Side-chain swaps in an antibody Fv against a PepSY-like domain

The site posed a problem of charge: its strands were crowded with aspartates, which are costly to strip of water, while arginines and a loop methionine offered quite different chemistry. The target was a putative beta-lactamase-inhibitor-like PepSY-like domain-containing protein from Chitinophagaceae. Nothing was measured experimentally; all structures and binding effects were computed predictions.

Target sequence: MKMLMLLAVLLTGSAALAQDVPASQVPASITKAFRAKFPRTTGLDWEKKGNLYEADFDVNMVDHKALFDETGKLVAFKRDIRNADLPAAVKKTIQADYKDYRIDDVQRLERNGEVYYQVELDGKPGDQKLVFTKDGKVDSTQQYW

Starting Fv: VH: QVQLVQSGAEVKKPGSSVKVSCKASGGDFRYYIISWVRQAPGQGLEWMGSIIVIYDTTNYAQKFQGRVTITADESTSTAYMELSSLRSEDTAVYYCARLTRRRFDHWGQGTLVTVSS VL: DIQMTQSPSSVSASVGDRVTITCRASQGISKYLNWYQQKPGKAPKLLIYAAKSLQSGVPSRFSGSGSGTDFTLTISSLQPEDFATYYCQQSYSDFTFGQGTKVEIK

A model of the two together, with the target as the first chain:
């Protein structure tokens, strides 16, 4: 599936080239929704990713990101968490299926009202970026953010 | 786009105080964390303290506790660092920097403070 | 206080060389390690944050690796504009910088 792998790499690369947006250019519906959901934040910066707006910010020194659509709907948000905060089922799957990898980064993701866990695993032949359900199953239909 | 512009160089006598300003532009200053980092001649970098502007909350490195005061004025988008009881070893370049998501992503140009008798 | 120790203190290198700088924390700091470049008379410039993430506008020849206590900055092919002093800095608890590594023309 060489063509499919090449296409996936190109799509991933394109999505990674988001454009910084000054706060004055973010639609008012989005900034209003942001302040309603996250009233006490610091370090706020905005990027435009296609037709979505990404807020990068801190809450109590914890890194957060949030995605809003053009109408001001919060479609996803995530925050850094500790390894200890992963559900036991997720840790069990990692120990069973990725035993030669080290957990490098973990985040709690809410997407369209559902909770997921993003885990970056460091190992050979290369790092793994996985999205888990709370029940410890890898969900390959969820794009790693 | 974010810019931090600092006040000019100063020459001070031992035992006096210095107050350095840091004017921010290119964003919403209320949501900044402004930090102060100094560098003695030929030496490395040393964090002194930070202010979370919207909460008016400061955090100081233990070494400077009691000698440093960091403030911010939202109406002028300006942060200040005041260092008291100056000694010759306080001769350094003093930087303001914005702390964003655990990193210093924007820096002022630096302010040389020389303490000599 | 978390102490950050860089190695080497200086390196002489030529344009095109691969340069590796290491940084060790006195205790575990997870991924919370940043790298800065500083040229004489200038403010530091952020290169790498969270151990491995490249700051916007930084050339891809710069890369970071590591977690916990041992971290590495790599410049894959040194360019004339890369002659500078490099600092690591932990952001796990307070902010402590390494003593710096000067990269000089051989």
């Amino acid at each position: 599936m060489k063509m499919l792998m090449l296409l996936a790499v190109l799509l991933t690369g394109s999505a990674a080239l988001a454009q910084d947006v000054p706060a004055s250019q973010v639609p008012a519906s989005i900034t209003k929704a942001f302040r309603a959901k996250f009233p006490r934040t610091t370090g706020l910066d905005w990027e435009k990713k296609g037709n979505l707006y990404e807020a990068d910010f801190d809450v109590n020194m914890v890194d957060h990101k949030a995605l809003f659509d053009e109408t001001g709907k919060l479609v996803a948000f995530k925050r850094d968490i500790r390894n200890a905060d992963l559900p036991a089922a997720v840790k069990k799957t990692i120990q069973a299926d990725y035993k030669d990898y080290r957990i490098d980064d973990v985040q709690r993701l809410e997407r369209n009202g559902e909770v997921y866990y993003q885990v970056e695993l460091d190992g050979k032949p290369g790092d793994q970026k996985l999205v888990f359900t709370k029940d410890g199953k890898v969900d390959s239909t969820q794009q790693y953010w | 786009q974010v810019q931090l512009v600092q006040s000019g160089a100063e020459v001070k006598k031992p035992g006096s105080s210095v107050k350095v300003s840091c004017k921010a532009s290119g964003g919403d200053f209320r949501y900044y964390i402004i930090s102060w980092v100094r560098q003695a001649p030929g030496q490395g970098l040393e964090w002194m303290g930070s202010i979370i502007v919207i909460y008016d909350t400061t955090n100081y490195a233990q070494k400077f506790q009691g000698r440093v005061t960091i403030t911010a004025d939202e109406s002028t988008s300006t942060a200040y660092m005041e260092l008291s009881s100056l000694r010759s070893e306080d001769t350094a370049v003093y930087y303001c920097a914005r702390l964003t998501r655990r990193r210093f992503d924007h820096w002022g140009q630096g302010t040389l403070v020389t303490v000599s008798s | 206080d978390i102490q950050m120790t860089q190695s080497p203190s200086s390196v002489s290198a030529s344009v095109g060389d691969r340069v590796t700088i290491t940084c060790r924390a006195s205790q575990g700091i997870s991924k919370y390690l940043n790298w800065y470049q500083q040229k004489p008379g200038k403010a530091p410039k952020l290169l790498i944050y969270a151990a491995k993430s490249l700051q916007s506008g930084v050339p891809s020849r710069f890369s970071g690796s590591g977690s916990g206590t041992d971290f590495t900055l790599t410049i894959s092919s040194l360019q004339p504009e890369d002659f500078a002093t490099y600092y690591c800095q932990q952001s796990y608890s307070d902010f402590t910088f390494g003593q710096g590594t000067k990269v000089e023309i051989k």

Numbering ran sequentially along each chain, not by an antibody scheme. HC and LC mark the binder's heavy and light chains; residues without either label are the target's.

Mutant 1. HC Arg103Gly removed a CDR-H3 side chain that had no persistent target contact. The predicted interface was less stable than that of the starting design. No reliable pose emerged, and the contacts did not explain the loss.

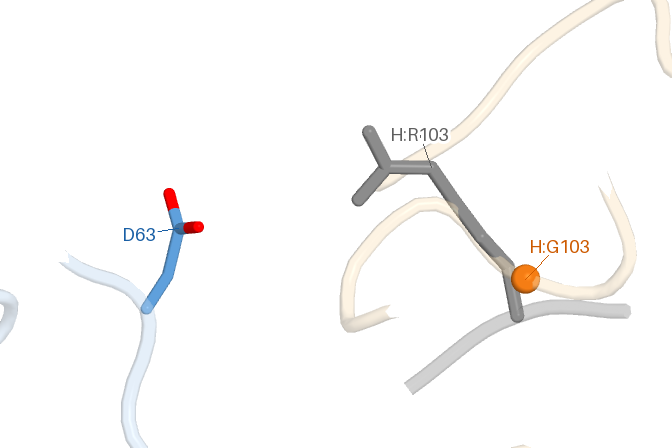
HC Arg103Gly with target Asp63; the old side chain is gray, the new one orange and target residues blue. In every panel, a dashed line is a polar contact in that particular model; the description keeps to bonds found in a majority of the models.

Mutant 2. HC Leu99Val shortened a CDR-H3 residue that grazed Met61. By the model's reckoning, this mutant was a weaker binder than the starting design. Its placement was uncertain; branching nearer the backbone may have disturbed the loop.

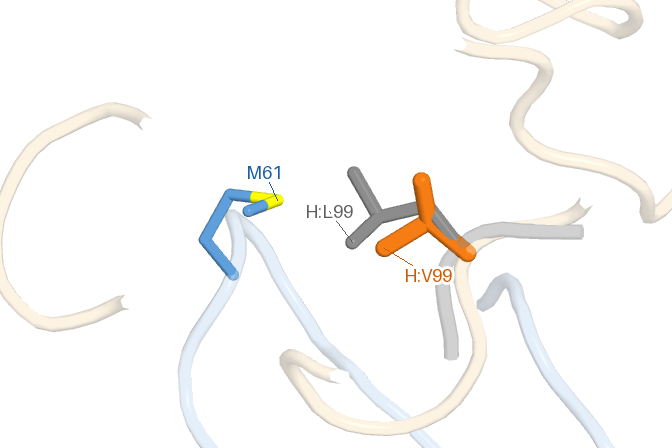
HC Leu99Val with target Met61.

Mutant 3. LC Lys31Gly removed a CDR-L1 lysine that formed salt bridges with Asp80 and Asp105. The mutant was predicted to bind more weakly than the starting design. No dependable pose was found, but losing a positive charge beside these carboxylates was a likely cause.

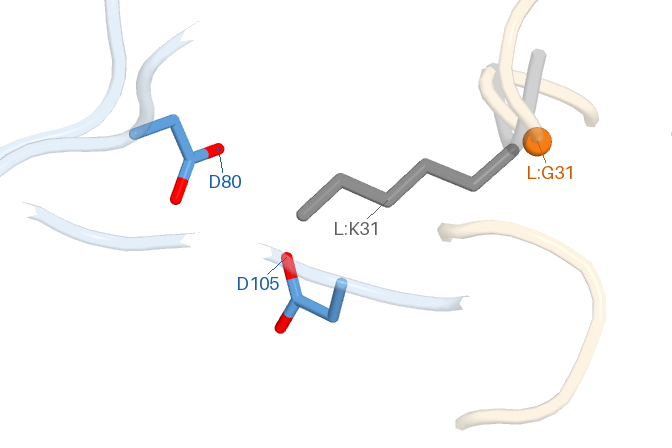
LC Lys31Gly with target Asp80 and Asp105.

Mutant 4. HC Arg101Asn replaced a CDR-H3 arginine that paired with Asp45, hydrogen-bonded to the Gly43 and Asp56 backbones, and lay against Asp56, Phe57, Asp58 and Asp63. Carrying this swap, the binder was impaired in predicted binding relative to the start. Its pose was unresolved; short, neutral asparagine probably could not span this acidic patch.

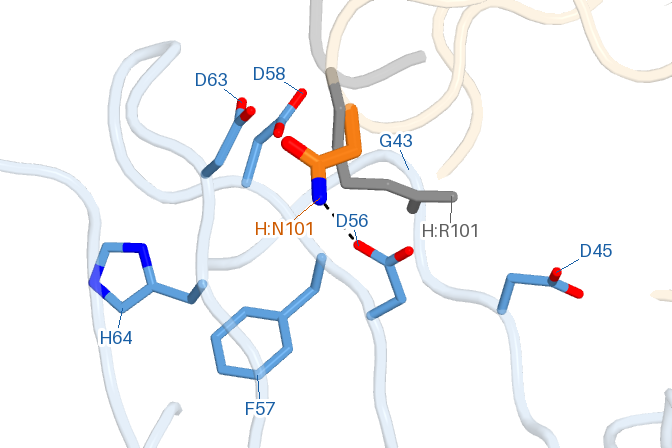
HC Arg101Asn with target Gly43, Asp45, Asp56, Phe57, Asp58 and Asp63.

Mutant 5. HC Arg103Lys kept the charge at a position without a lasting target partner. The mutant was predicted to underperform the starting design and could not be placed reliably. Since glycine also fell short, arginine itself may have supported the loop's shape.

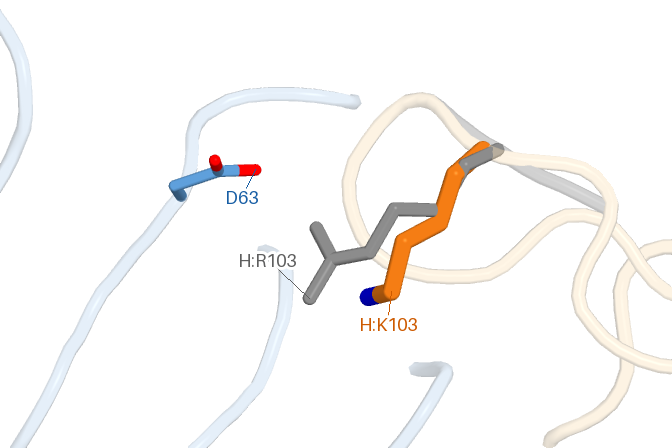
HC Arg103Lys with target Asp63.

Mutant 6. HC Tyr31Asn + HC Tyr55Glu + LC Ser30Asn altered CDR-H1, CDR-H2 and CDR-L1. HC Tyr31 had touched Arg35 and shared a backbone hydrogen bond with Gly43, HC Tyr55 had rested on Arg40, and LC Ser30 had lacked a steady partner. Predicted recognition was greatly improved over the start, making this the best design so far. HC Asn31 kept the backbone bond, HC Glu55 formed a salt bridge with Arg40, and LC Asn30 hydrogen-bonded to Asn83 while touching Ile103 and Asp104. The pose shifted, bringing HC Ile33 and HC Ile52 onto Met61 and separating HC Arg98 from Asp45. Better polar pairing may have helped, but no single swap could be credited.

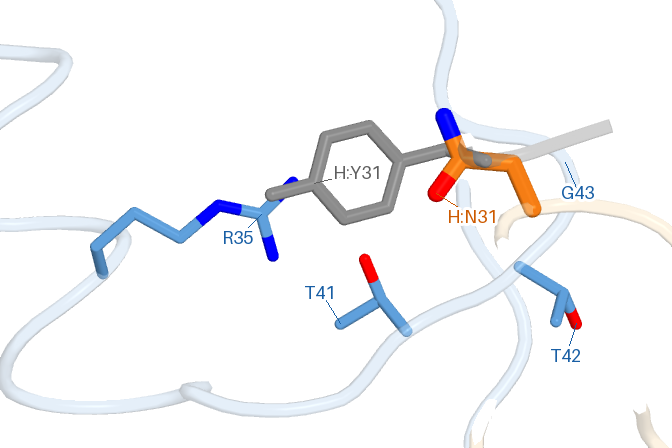
HC Tyr31Asn with target Arg35, Thr41, Thr42 and Gly43.

Mutant 7. HC Arg102Phe replaced a CDR-H3 arginine that now bridged Asp63 and Asp80. The modelled interface was far less stable than in the best design so far. No trustworthy pose remained; an uncharged ring presumably made a poor neighbour for these carboxylates.

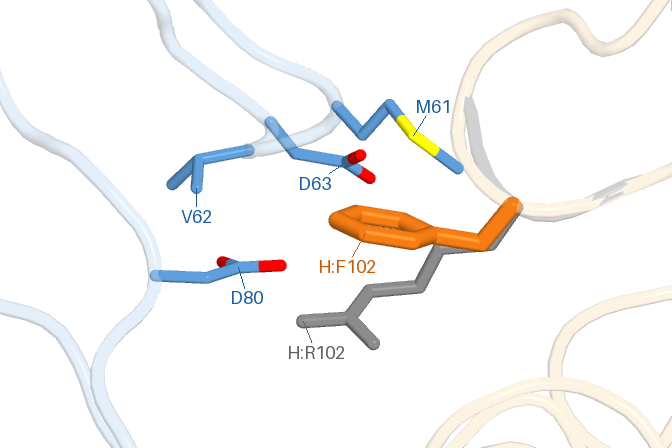
HC Arg102Phe, overlaid on the earlier pose, with target Met61, Asp63 and Asp80.

Mutant 8. LC Tyr32Lys replaced a CDR-L1 tyrosine that hydrogen-bonded to Asp80 and Asp105. By the model's reckoning, the mutant was a far stronger binder than the best design so far, and the swap was kept. LC Lys32 formed a salt bridge with Asp80, while HC Arg102 traded its salt bridges for a hydrogen bond to the Met61 backbone. Added positive charge plausibly suited the acidic strands, although the rearrangement may also have contributed.

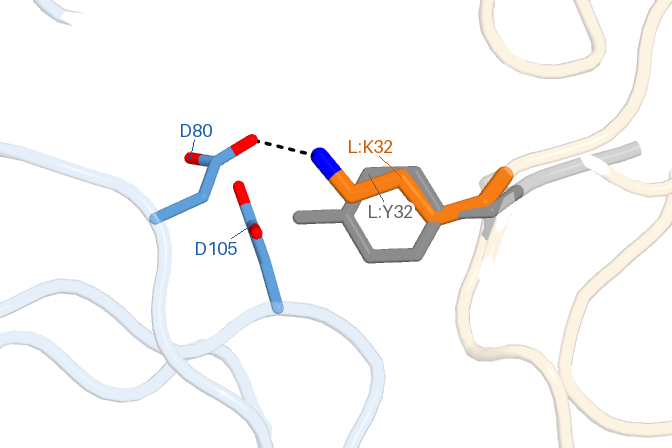
LC Tyr32Lys with target Asp80 and Asp105.

Mutant 9. LC Asn30Asp put a carboxylate in place of the amide that bonded to Asn83 and touched Asp104. The mutant was predicted to bind far more weakly than the best design so far. Its pose was uncertain, but repulsion from Asp104 and Asp105 was a likely reason.

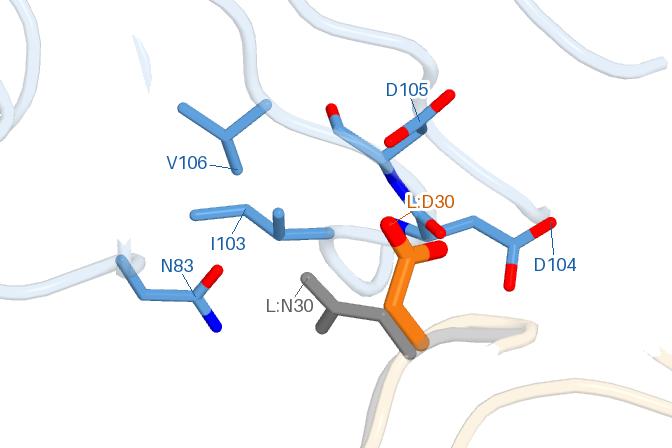
LC Asn30Asp, overlaid on the earlier pose, with target Asn83, Asp104 and Asp105.

Mutant 10. HC Asn31Tyr restored tyrosine where asparagine touched Thr42 and hydrogen-bonded to the Gly43 backbone. The mutant roughly matched the best design so far in predicted binding and was not kept. Tyrosine regained Arg35 and retained the backbone-to-backbone bond, suggesting that this side chain mattered little and that mutant 6 owed more to its other swaps.

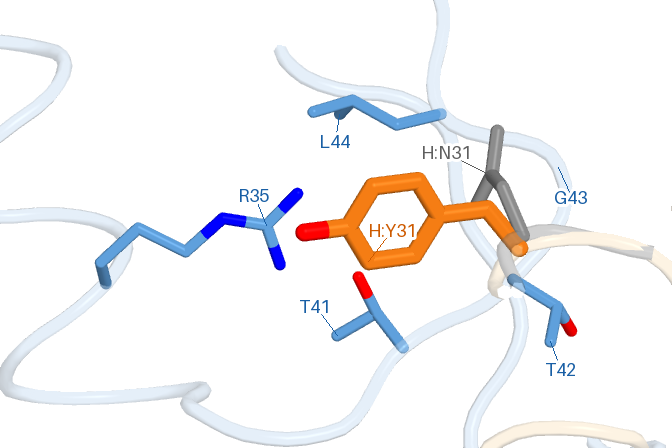
HC Asn31Tyr with target Arg35, Thr42 and Gly43.

Mutant 11. HC Asn31Tyr + HC Arg102Gly + LC Asn30Asp changed residues that hydrogen-bonded to Gly43, Met61 and Asn83, respectively. Predicted recognition was far poorer than in the best design so far, and the complex could not be modelled reliably. LC Asn30Asp alone could have accounted for this, leaving the glycine's effect unknown.

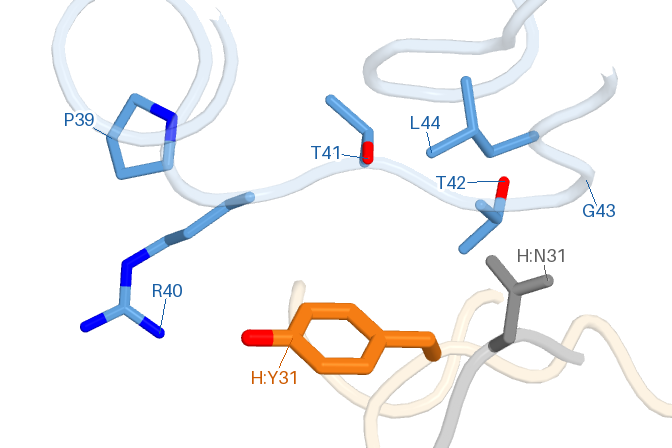
HC Asn31Tyr with target Pro39 through Leu44.

Mutant 12. HC Ile33Thr + HC Arg102Tyr + LC Asn30Asp replaced a CDR-H1 isoleucine lying against Thr42 and Met61, along with the partners of the Met61 backbone and Asn83. The computed interface was far less stable than in the best design so far. No clear pose emerged; LC Asp30 was again a likely cause, obscuring the effects of the HC swaps.

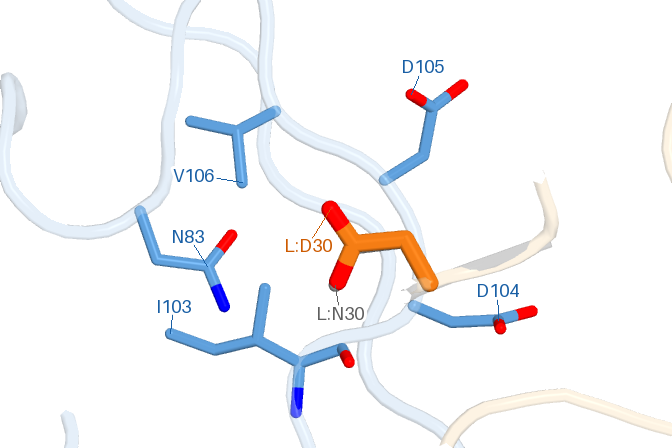
LC Asn30Asp, overlaid on the earlier pose, with target Asn83 and Ile103 through Val106.

Mutant 13. HC Ile33Ala trimmed the same isoleucine beside Thr42 and Met61. By the model's reckoning, the mutant was a stronger binder than the best design so far, and it was carried forward. Alanine only brushed Thr42, but HC Leu99 settled against Met61, and HC Asn31 and HC Arg101 gained hydrogen bonds to the Leu44 and Asp56 backbones, respectively. Less bulk may have let neighbouring residues seat better.

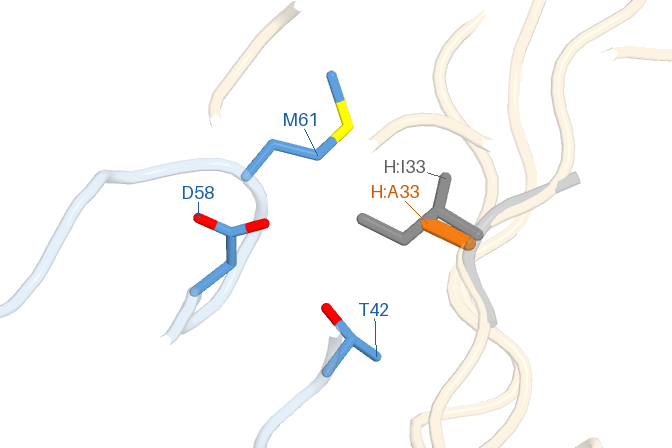
HC Ile33Ala with target Thr42, Asp58 and Met61.

Mutant 14. HC Arg30Ile + HC Asn31Tyr + LC Asn30Ser replaced a positive charge near Arg40, an amide bonded to the Gly43 and Leu44 backbones, and the partner of Asn83. The mutant was predicted to bind more weakly than the best design so far. HC Ile30 found no lasting contact, HC Tyr31 met Arg35, and LC Ser30 bonded to Asp104 instead of Asn83. LC Lys31 moved its salt bridge from Asp105 to Asp104 and lost its backbone bond to Asp104. This CDR-L1 rearrangement may have been costly, though the swaps were not separated.

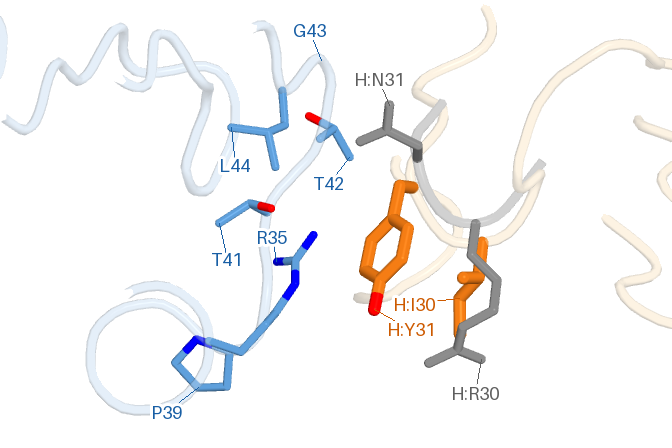
HC Arg30Ile + HC Asn31Tyr with target Arg35, Pro39, Thr42, Gly43 and Leu44.

Mutant 15. HC Asn59Asp added a negative charge to a CDR-H2 residue touching Met61. Carrying it, the binder was about unchanged in predicted binding from the best design so far, and the swap was dropped. HC Asp59 still touched Met61; the charge was perhaps tolerated because this partner was neutral.

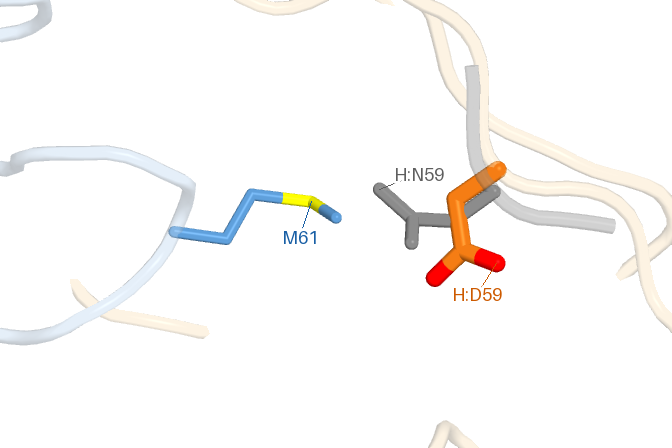
HC Asn59Asp with target Met61.

Mutant 16. HC Tyr32Gln + HC Ser50Arg + HC Ile52Leu altered CDR-H1 and CDR-H2, where the tyrosine grazed Thr42, the serine grazed Met61, and the isoleucine lay against Asn60 and Met61. The mutant was predicted to underperform the best design so far. HC Gln32 and HC Leu52 kept similar contacts and HC Arg50 pressed against Met61, but HC Asn59 left Met61 and LC hydrogen bonds to Asn83 and Asp122 disappeared. Crowding around the methionine was one possible cause, with no swap singled out.

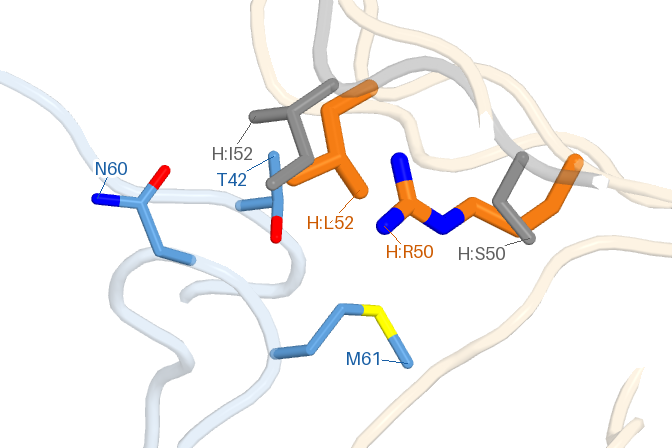
HC Ser50Arg + HC Ile52Leu with target Thr42, Asn60 and Met61.

Mutant 17. HC Glu55Thr + LC Lys32Tyr + LC Tyr92Asn replaced a glutamate that now merely rested on Arg40, a lysine bridging Asp80 and Asp105, and a CDR-L3 tyrosine contacting Arg82 and the Asn83 backbone. The predicted interface was about as stable as that of the best design so far, which was retained. HC Thr55 still touched Arg40, LC Tyr32 hydrogen-bonded to Asp105, and LC Asn92 had no steady partner. HC Arg102 regained its Asp63 salt bridge, perhaps compensating, but the contacts did not fully explain why undoing LC Tyr32Lys was tolerated here.

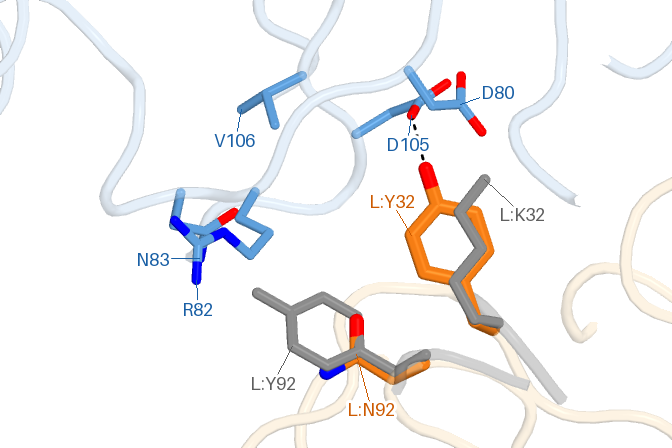
LC Lys32Tyr + LC Tyr92Asn with target Asp80, Arg82, Asn83 and Asp105.

The best design overall was mutant 13, carrying HC Tyr31Asn + HC Ile33Ala + HC Tyr55Glu + LC Ser30Asn + LC Tyr32Lys. Its interface was modelled with confidence, and its predicted binding far exceeded that of the start.

Final Fv: VH: QVQLVQSGAEVKKPGSSVKVSCKASGGDFRNYAISWVRQAPGQGLEWMGSIIVIEDTTNYAQKFQGRVTITADESTSTAYMELSSLRSEDTAVYYCARLTRRRFDHWGQGTLVTVSS VL: DIQMTQSPSSVSASVGDRVTITCRASQGINKKLNWYQQKPGKAPKLLIYAAKSLQSGVPSRFSGSGSGTDFTLTISSLQPEDFATYYCQQSYSDFTFGQGTKVEIK

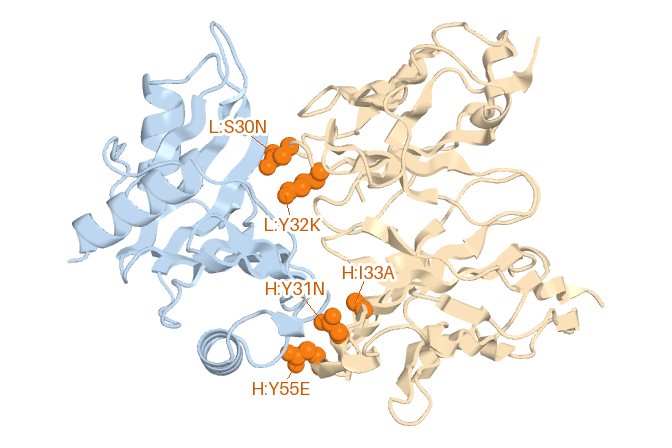
The final complex, with the target pale blue, the binder pale orange and side chains differing from the start as orange spheres.

The predictions favored long, positive side chains facing the target's acidic strands: HC Arg101 at Asp45, LC Lys31 at Asp105 and Glu120, and LC Lys32 at Asp80 and Asp105, although one combination tolerated tyrosine at that last position. They also favored keeping HC Arg102 and, for less clear reasons, HC Arg103. A neutral amide suited LC position 30, between Asn83 and Asp104. Around Met61, the preferred arrangement was hydrophobic contact from HC Ile52, HC Leu99 and LC Phe95, with a small alanine at HC position 33. HC position 31 held Gly43 through its backbone and accepted asparagine or tyrosine, while HC position 59 accepted asparagine or aspartate. The predictions argued most strongly against aspartate at LC position 30 and phenylalanine at HC position 102, and also against replacing HC Arg101 or LC Lys31 with short, neutral residues.